# Fitting an antibody to an acidic, aromatic face of a response regulator domain

The site poses a problem of mixed chemistry. Its helical surface sets greasy and aromatic side chains (Y20, L21, Y25, V28) among carboxylates (E24, E31, D32), with proline-containing loops at the edges. A binder has to cover the former without stranding the latter away from water or a polar partner.

The target is a response regulatory domain-containing protein from Alphaproteobacteria: MSADPSPGAERRILVVEDEYLIAEYITVTLEDLGYVVVGPAPTVPAAIATIASERMDAVLLDANLAGTSSAPIAAELADRGIPFVVVTGYGTLDLATDALQSAPRINKPFTPADIAAILAKLLTP

The starting binder is an antibody Fv: VH: EVQLQQSGPELVKPGASVKISCKASGYTFTSYAIHWVKQSHGKSLEWVGYTDSETGSAGYNQKFKSKATLTLDNSSRTAYMELRSLTSEDSAVYYCVRGEHRRVPPKLDYWGQGTTLTVSS VL: DIKMTQSPSSMYASLGERVTITCKASQGGSSILSWFQQKPGKSPKTLIYRTSRLADGVPSRFSGSGSGQDYSLTISSLEYEDMGIYYCLQRSQTTATFGAGTKLELK

This is the structural model for those sequences.
């Protein structure tokens, strides 16, 4: 029996992020932590389509996708009972919808430890 | 057969602008980003930035943000780099490079042949 | 931004030798590190991505390793076709930074 339980074993995380390098960084970080990555989805339509067609245990959701609010995605996730973390940029004063405001948050730039900690907390029964 | 075909060499005067093209073939253009890399004479490689053909967005190395404009045209499967206010420091070989954006780990797996820019007074 | 210190800047090696080239990042925390080979007059060719994964068609004598700030490329047994300049590249959330290159020459 392992002395340290593996976080994120077989857990599937959707990444919703429009910035190519950030999406790559998150994807590599999640895989190194033992998660299966869904997406990345860079737009609201792509994210909604993925949520409808793929299984996922949680979502890392950028609050703003190239100037478009991710509030519709947050609403869809809330309707389906899928937990999510909101990813925000420095200096963002985005007064988001209730769903975005009530979710746990990470600010950019973030570290692998930041991602590990918030997902572990989010996925704990 | 994946190919990135760049426009030919450019000889330009200081202060001018130039637009270098990179025409892609042999793959689904919207599934990849196009990166740009500057190689100064002999050795030095610098990442300039990228265009994401799925979203149309661009990202830049801060050093090049005031020098370069990166665009693309999905209908012609062509990426462009415009360099402005040219000086002799801009003389280099410029490469376009395909970068996978949907698969992890990402690769920079196909390079264009390079475009030589010479800025000469 | 991240500064990549690549060592050595040049080296001579004999056929069949084990060759190691290193890159040290000024900041750690990314496993998105690649190695490239460039022969004279040619475009760079990708050898290794994500620290240790071989690109398609790359001979198994090439390997990559490292973590944190310290990364290396190893050629287990040097062949004539391996002459050229080797570069590392580390990608971050906002940028990508090349090493200055290592010129590998036949002794």
């Amino acid at each position: 029996m392992s002395a340290d339980p593996s976080p994120g074993a077989e857990r599937r995380i959707l990444v919703v992020e429009d910035e190519y390098l950030i999406a790559e960084y998150i994807t590599v970080t999640l895989e190194d932590l033992g998660y299966v990555v869904v997406g990345p989805a860079p737009t609201v339509p792509a994210a909604i389509a993925t949520i409808a067609s793929e299984r996922m245990d949680a979502v890392l959701l950028d609050a703003n996708l190239a100037g478009t609010s991710s509030a519709p995605i947050a609403a869809e996730l809330a309707d389906r009972g899928i937990p999510f973390v909101v990813v925000t940029g420095y200096g963002t004063l985005d007064l988001a919808t209730d769903a975005l405001q009530s979710a746990p948050r990470i600010n950019k730039p973030f570290t692998p430890a930041d991602i590990a900690a918030i997902l572990a907390k989010l996925l704990t029964p | 057969e994946v190919q990135l075909q760049q426009s030919g060499p450019e000889l330009v005067k200081p202060g001018a602008s130039v637009k270098i093209s990179c025409k892609a073939s042999g793959y689904t253009f919207t599934s990849y980003a196009i990166h740009w890399v500057k190689q100064s004479h002999g050795k030095s490689l610098e990442w300039v930035g990228y265009t994401d053909s799925e979203t149309g967005s661009a990202g830049y190395n801060q050093k090049f943000k005031s020098k370069a404009t990166l665009t693309l045209d999905n209908s012609s499967r062509t990426a462009y780099m415009e360099l402005r206010s040219l000086t002799s420091e801009d003389s280099a070989v410029y490469y376009c490079v395909r970068g996978e954006h949907r698969r992890v780990p990402p690769k920079l797996d196909y390079w264009g042949q390079g475009t030589t820019l010479t800025v000469s007074s | 931004d991240i500064k990549m210190t690549q060592s050595p800047s040049s080296m001579y090696a004999s056929l069949g030798e084990r060759v190691t080239i290193t890159c040290k990042a000024s900041q750690g925390g990314s496993s998105i590190l690649s190695w490239f080979q460039q022969k004279p007059g040619k475009s760079p060719k990708t050898l290794i991505y994500r620290t240790s994964r071989l690109a398609d068609g790359v001979p198994s004598r090439f390997s990559g390793s490292g973590s944190g700030q310290d990364y290396s490329l190893t050629i287990s047994s040097l062949e004539y076709e391996d002459m050229g300049i080797y570069y590392c590249l580390q990608r971050s959330q906002t940028t990508a930074t090349f090493g200055a290159g290592t010129k590998l020459e036949l002794k």

Heavy- and light-chain residues carry H: and L:, numbered sequentially along each chain; target residues have no prefix. All structures and outcomes here come from prediction, and none from experiment.

At the outset, the heavy chain surrounds Y20 and L21 and reaches P42, while its CDR-H3 lies across V28. The light chain meets the carboxylates and extends to the loop at P109 and F110.

## Around E24 and Y25

Step 1 combines E to D at position H:54, E to V at H:100, H to Y at H:101 and R to I at L:91. It underperforms the starting design in silico. Originally H:E54 rests against P42, H:E100 makes a backbone hydrogen bond with Y20, H:H101 grazes that ring, and L:R91 pairs with E24. The variant cannot be placed reliably on the target, and no single edit can be blamed.

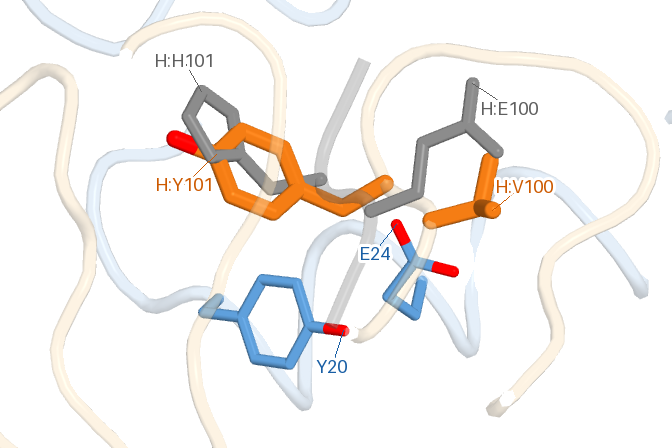
H to Y at H:101 and E to V at H:100 near Y20 and E24, with old side chains gray, new ones orange and target residues blue. Throughout, dashed lines are the polar contacts of just the one model drawn; only those that persist from model to model count as bonds in the text.

Step 2 makes I to Y at position L:32 and Q to F at L:93, and predicted affinity falls. L:I32 lies against E24 and V28; L:Q93 contacts Y25, P109 and F110 and hydrogen-bonds to the F110 backbone. The new arrangement is uncertain. Phenylalanine cannot reproduce a side-chain hydrogen bond, and either ring might crowd its site.

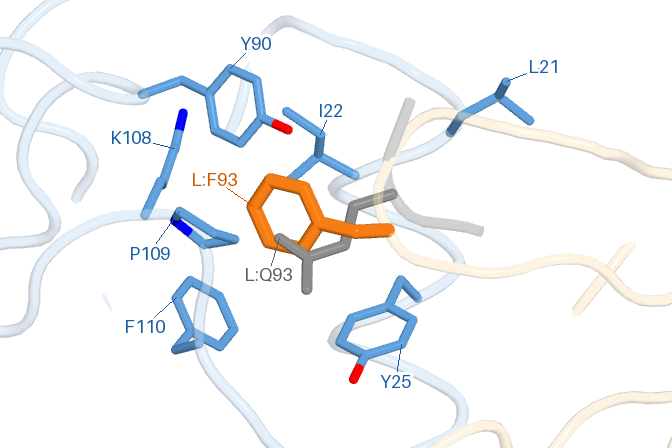
Q to F at L:93, with target residues including Y25, P109 and F110.

## The light chain at E31 and D32

Step 3 brings E to D at position H:54, G to K at L:29, I to V at L:32 and R to L at L:50. This is a far poorer predicted binder, with no dependable bound structure. In the running best, L:G29 only skirts Y25 and P112, whereas L:R50 leans on V28 and forms salt bridges with E31 and D32. Losing that charge is a plausible cause, though the other edits confound it.

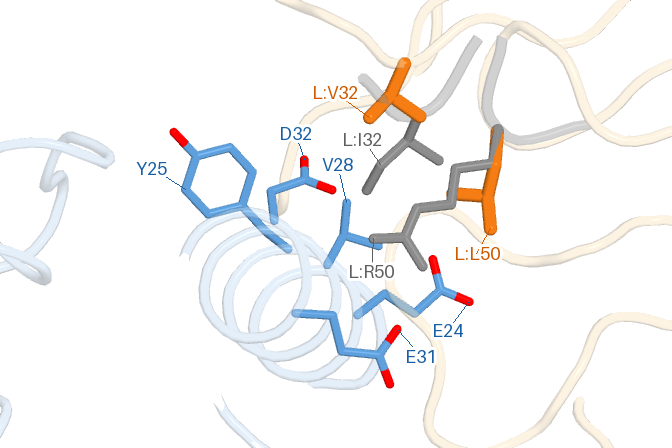
R to L at L:50 and I to V at L:32, laid onto the earlier design's pose beside V28, E31 and D32.

Step 4, S to W at position L:31 with R to T at L:50, is predicted to be severely damaging. The serine's hydrogen bond and the arginine's salt bridge both engage D32, so these edits replace its polar partners together. Again, no trustworthy placement emerges.

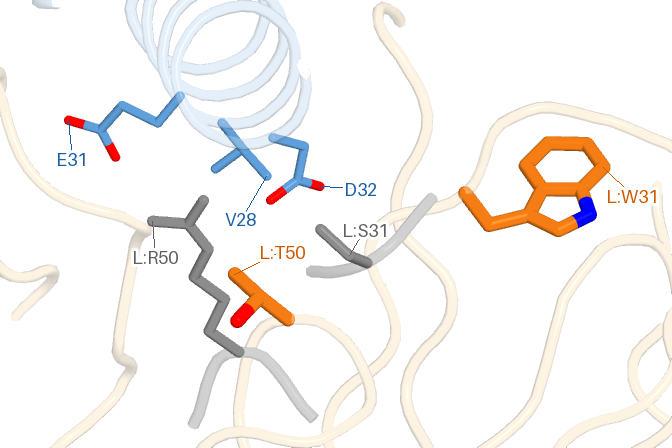
R to T at L:50 and S to W at L:31, near V28, E31 and D32.

Step 5 is R to D at position L:50 alone. Predicted affinity falls sharply, and the binding mode is unresolved. A short, negative side chain replaces the long, positive one that faces E31 and D32. Repulsion may contribute, but since the leucine and threonine variants also fare badly, the simplest inference is that the arginine's charge and reach matter.

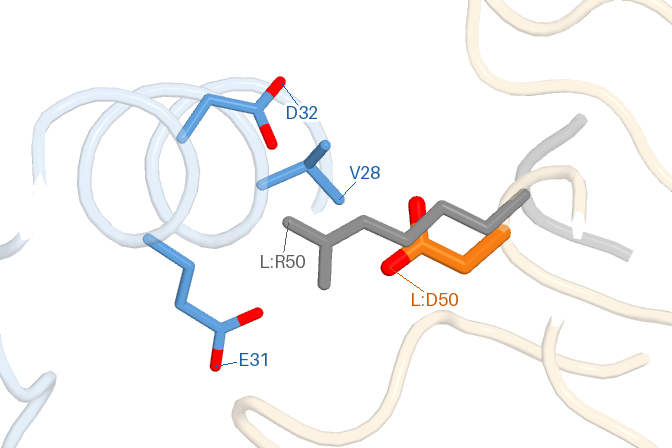
R to D at L:50, with V28, E31 and D32.

## The heavy chain at Y20, L21 and P40

Step 6, Y to F at position H:50, is predicted to be tolerated, with essentially no change. Phenylalanine covers Y20 and L21 as tyrosine does, suggesting that the hydroxyl contributes little. The running best keeps its tyrosine.

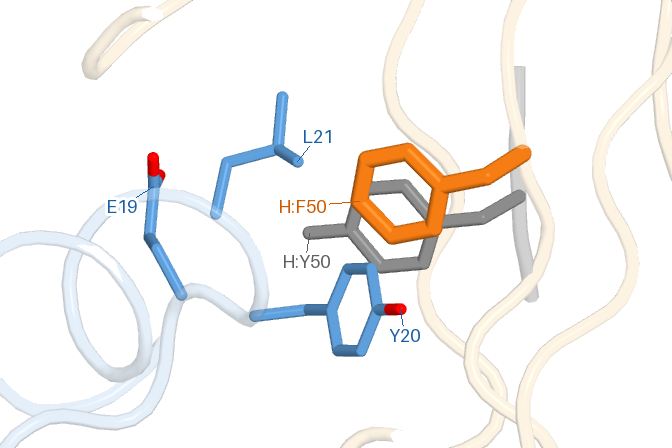
Y to F at H:50, beside E19, Y20 and L21.

Step 7 makes R to Y at position H:102, and the design performs about the same in silico. The arginine merely brushes G39 and P40; the tyrosine settles against P40, and H:H35 gains a hydrogen bond to Y20. Aromatic rings often suit proline, but these added contacts bring no evident benefit, and the edit is not retained.

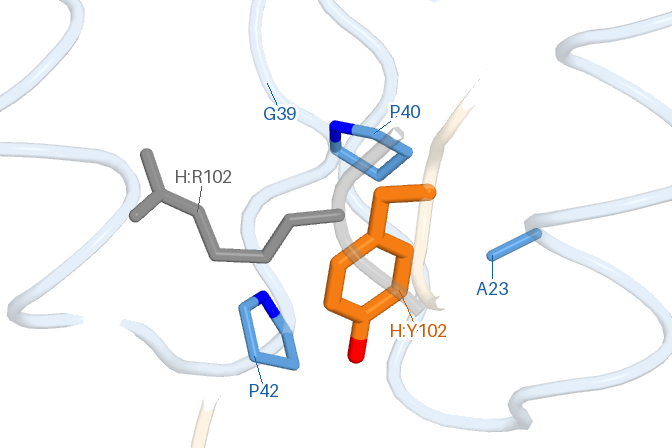
R to Y at H:102, near G39, P40 and P42.

Step 8, Y to G at position H:50, is predicted to destabilize the complex greatly. The ring covering Y20 and L21 is gone, and the antibody has no well-defined position. Together with the phenylalanine result, this points to the ring's hydrophobic bulk as the useful feature, although glycine could also loosen the binder locally.

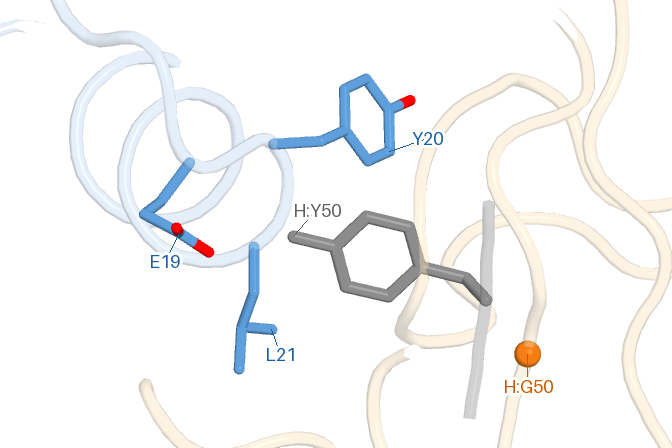
Y to G at H:50, beside E19, Y20 and L21.

Step 9 pairs A to V at position H:33 with R to L at L:91, and it outperforms the running best in silico. Valine keeps alanine's contact with Y20 while offering more nonpolar surface. Leucine gives up the salt bridge to E24 and lies against L21 instead. Fuller coverage of this hydrophobic patch may explain the gain, though the edits cannot be separated. That salt bridge is evidently dispensable in this pairing, and both edits carry forward.

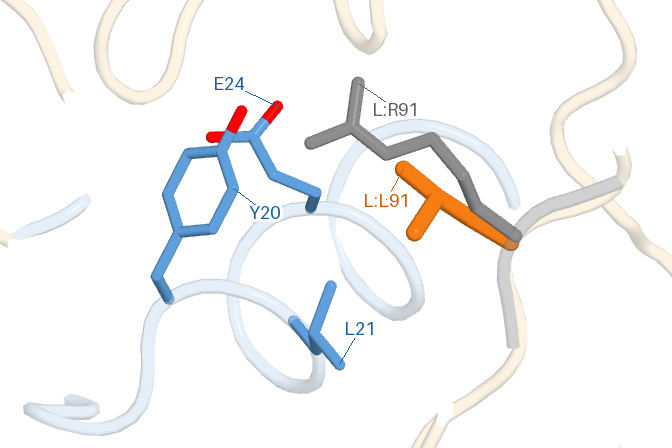
R to L at L:91, among Y20, L21 and E24.

## CDR-H3 and CDR-L1 along the helix

In step 10, E to G at position H:100, predicted affinity rises. The backbone hydrogen bond with Y20 survives without the side chain, and L:G29 gains a backbone hydrogen bond with Y25. Removing a carboxylate near an acidic surface may help, as may glycine's conformational freedom; the contacts do not settle which. This becomes the running best.

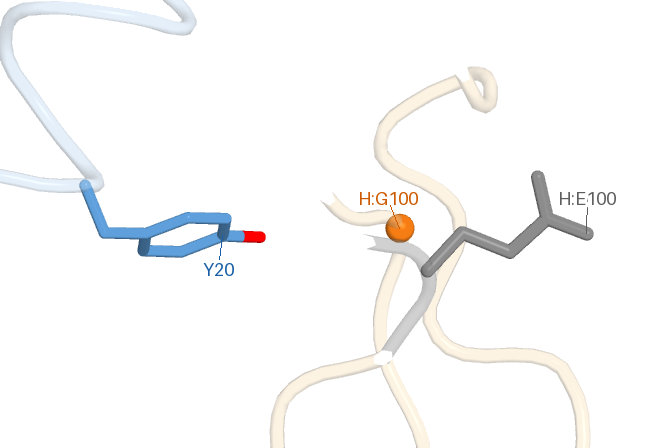
E to G at H:100, next to Y20.

Step 11 combines H to G at position H:101, P to G at H:106, S to A at L:30 and I to L at L:32. The result is a better predicted binder. The histidine and proline, by now only lightly in contact, give way to glycines that make backbone hydrogen bonds, H:G101 with Y20 and H:G106 with E24. Unlike proline, glycine has an amide hydrogen to offer a carboxylate.

On the light chain, L:A30 keeps the serine's contact with Y25 and adds a backbone hydrogen bond, while L:L32 trades E24 for Y25 and stays on V28. The hydrogen bonds from H:G100 and L:G29 lapse, as does H:H35's packing with Y20. The loops may simply fit the helix more closely. All four edits carry forward and share the credit.

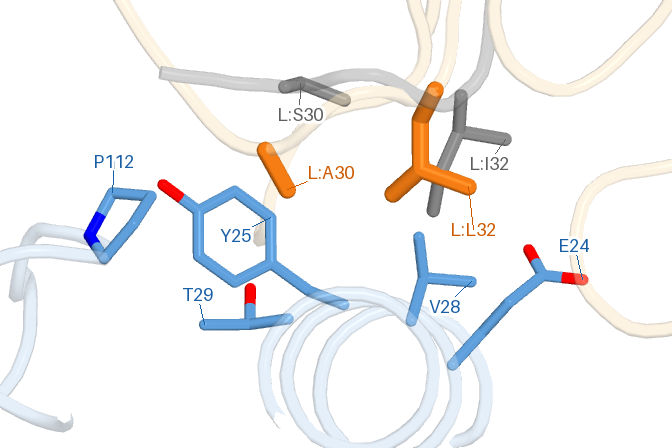
I to L at L:32 and S to A at L:30, near E24, Y25 and V28.

## The rim and the surroundings of Y20

Step 12, S to N at position H:57 with R to N at H:102, leaves predicted affinity about level. H:N57 hydrogen-bonds to the D18 backbone, where serine makes no steady contact, and H:N102 rests on P40 as the arginine now does. H:H35 engages Y20 and L:Q93 reaches I22, but H:G101 loses its hydrogen bond. These changes may offset one another; neither edit is kept.

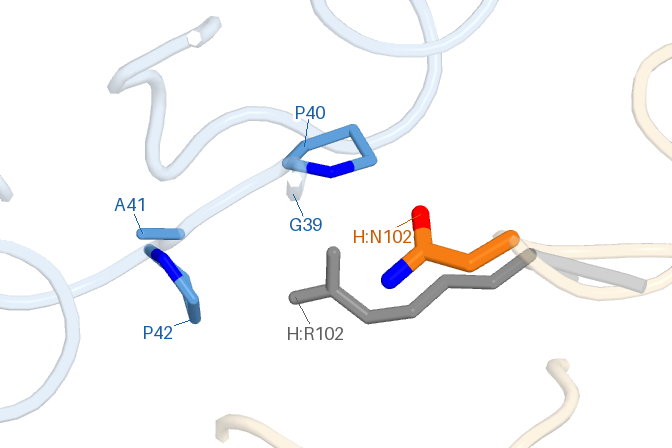
R to N at H:102, alongside G39, P40, A41 and P42.

Step 13 makes V to I at position H:33 and G to E at H:99, which is predicted to be neutral overall. Isoleucine preserves the Y20 contact. Glutamate, replacing a glycine that only skims Y20, lies against it and hydrogen-bonds to it, but also brings negative charge close to E24. H:R102 gains contact with Y20, while L:A30 loses its hydrogen bond to Y25. Gains and costs plausibly cancel, and the running best stands.

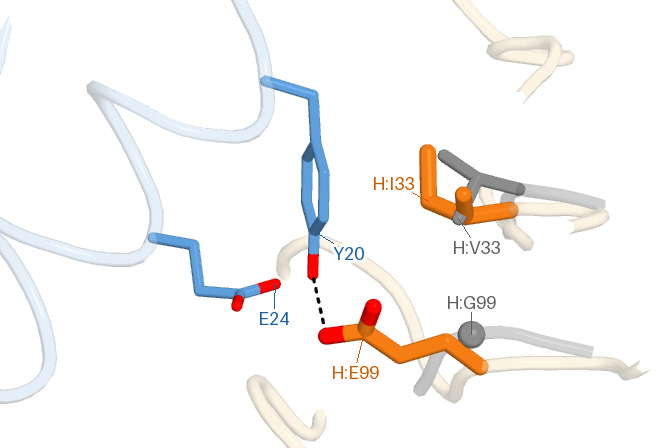
G to E at H:99 and V to I at H:33, with Y20 and E24.

Step 14 is R to N at position H:102 by itself, and it matches the running best in silico without displacing it. The P40 contact persists, and the shifts at H:H35, L:Q93 and H:G101 seen in step 12 recur, tying them to this edit. The arginine's charge seems unnecessary here.

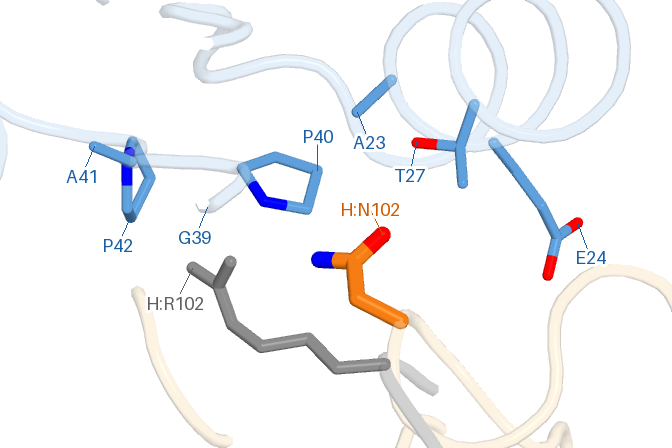
R to N at H:102, with target residues including T27, P40 and P42.

Step 15, G to I at position H:101, is predicted to be tolerated but no better, and is not adopted. Nonpolar contact with Y20 replaces the backbone hydrogen bond; H:H35 also engages Y20, while H:Y50 loses L21. This position apparently has more than one way to meet the target's tyrosine.

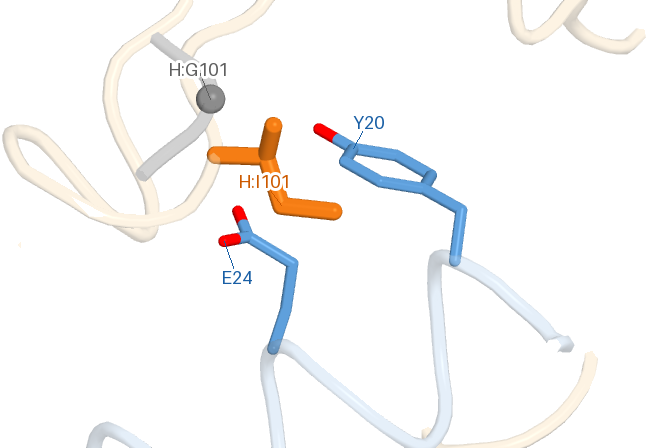
G to I at H:101, near Y20 and E24.

Step 16 combines Y to I at position H:50, G to F at H:100, S to Y at L:31 and L to F at L:91. It underperforms heavily in silico. The last three positions touch the target only lightly in the running best. Now L:Y31 lies against Y25 and V28 and hydrogen-bonds to the Y25 backbone, and L:F91 meets L21, but H:F100 finds no steady partner. H:I50 retains Y20 and loses L21.

The antibody also shifts, losing H:T55's contact with P42 and the backbone hydrogen bonds of H:G101 and H:G106. Added bulk may force that movement, or the missing H:50 ring may allow it.

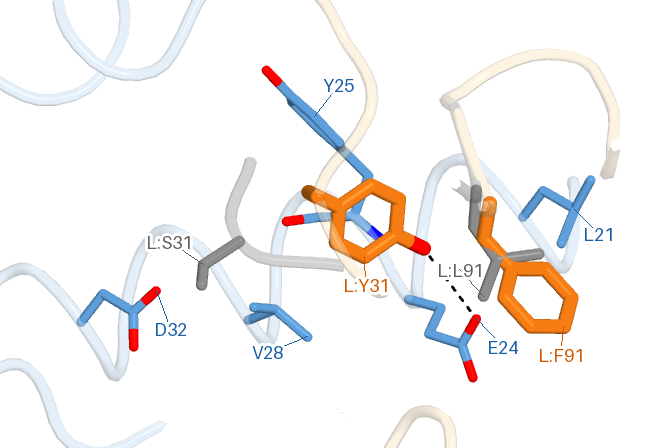
S to Y at L:31 and L to F at L:91, among L21, E24, Y25, V28 and D32.

Step 17, S to N at position H:57 alone, has no appreciable effect on predicted affinity. The asparagine only grazes D18, without the hydrogen bond of step 12, so that contact looks marginal. The serine stays.

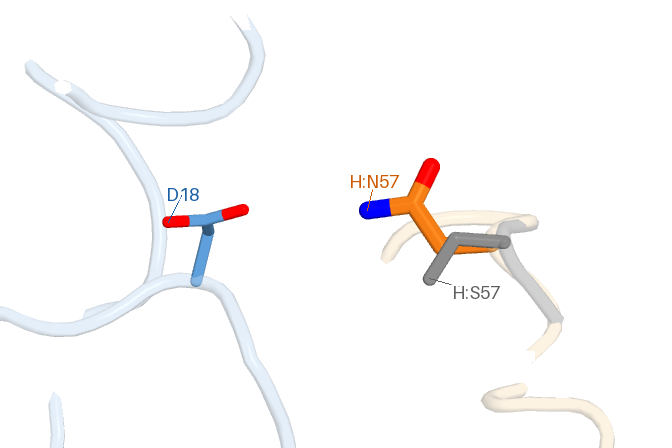
S to N at H:57, next to D18.

## The assembled interface

The best design overall carries the edits of steps 9, 10 and 11. It is a far better predicted binder than the start, with a confidently modelled interface.

Its sequence is: VH: EVQLQQSGPELVKPGASVKISCKASGYTFTSYVIHWVKQSHGKSLEWVGYTDSETGSAGYNQKFKSKATLTLDNSSRTAYMELRSLTSEDSAVYYCVRGGGRRVPGKLDYWGQGTTLTVSS VL: DIKMTQSPSSMYASLGERVTITCKASQGGASLLSWFQQKPGKSPKTLIYRTSRLADGVPSRFSGSGSGQDYSLTISSLEYEDMGIYYCLQLSQTTATFGAGTKLELK

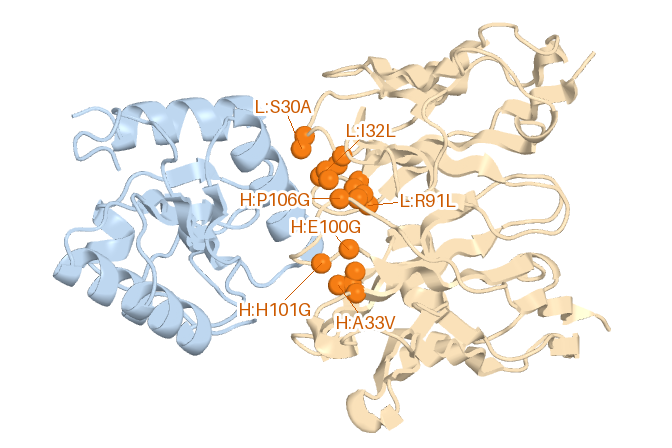
The whole final complex, with the target pale blue, the binder pale orange and side chains that differ from the start as orange spheres.

## What the target wants

The predictions favor a hydrophobic surround for Y20 and L21: an aromatic ring at H:50, either tyrosine or phenylalanine, beside H:W47, with valine at H:33 and leucine at L:91 favored as a pair. At the acidic end of the helix they favor arginine at L:50, facing E31 and D32.

Between these anchors, the favored design has small residues and backbone hydrogen bonds. Glycine helps at H:100, and the combination of H:G101, H:G106, L:A30 and L:L32 suits Y20, E24, Y25 and V28, although H:101 also accepts isoleucine. L:Q93 holds the F110 backbone in the final model, but is never tested alone. The substitutions tried at H:57 and H:102 make little difference.

The predictions argue against stripping the ring from H:50, removing or reversing the charge at L:50, and introducing several large aromatics at once along the helix.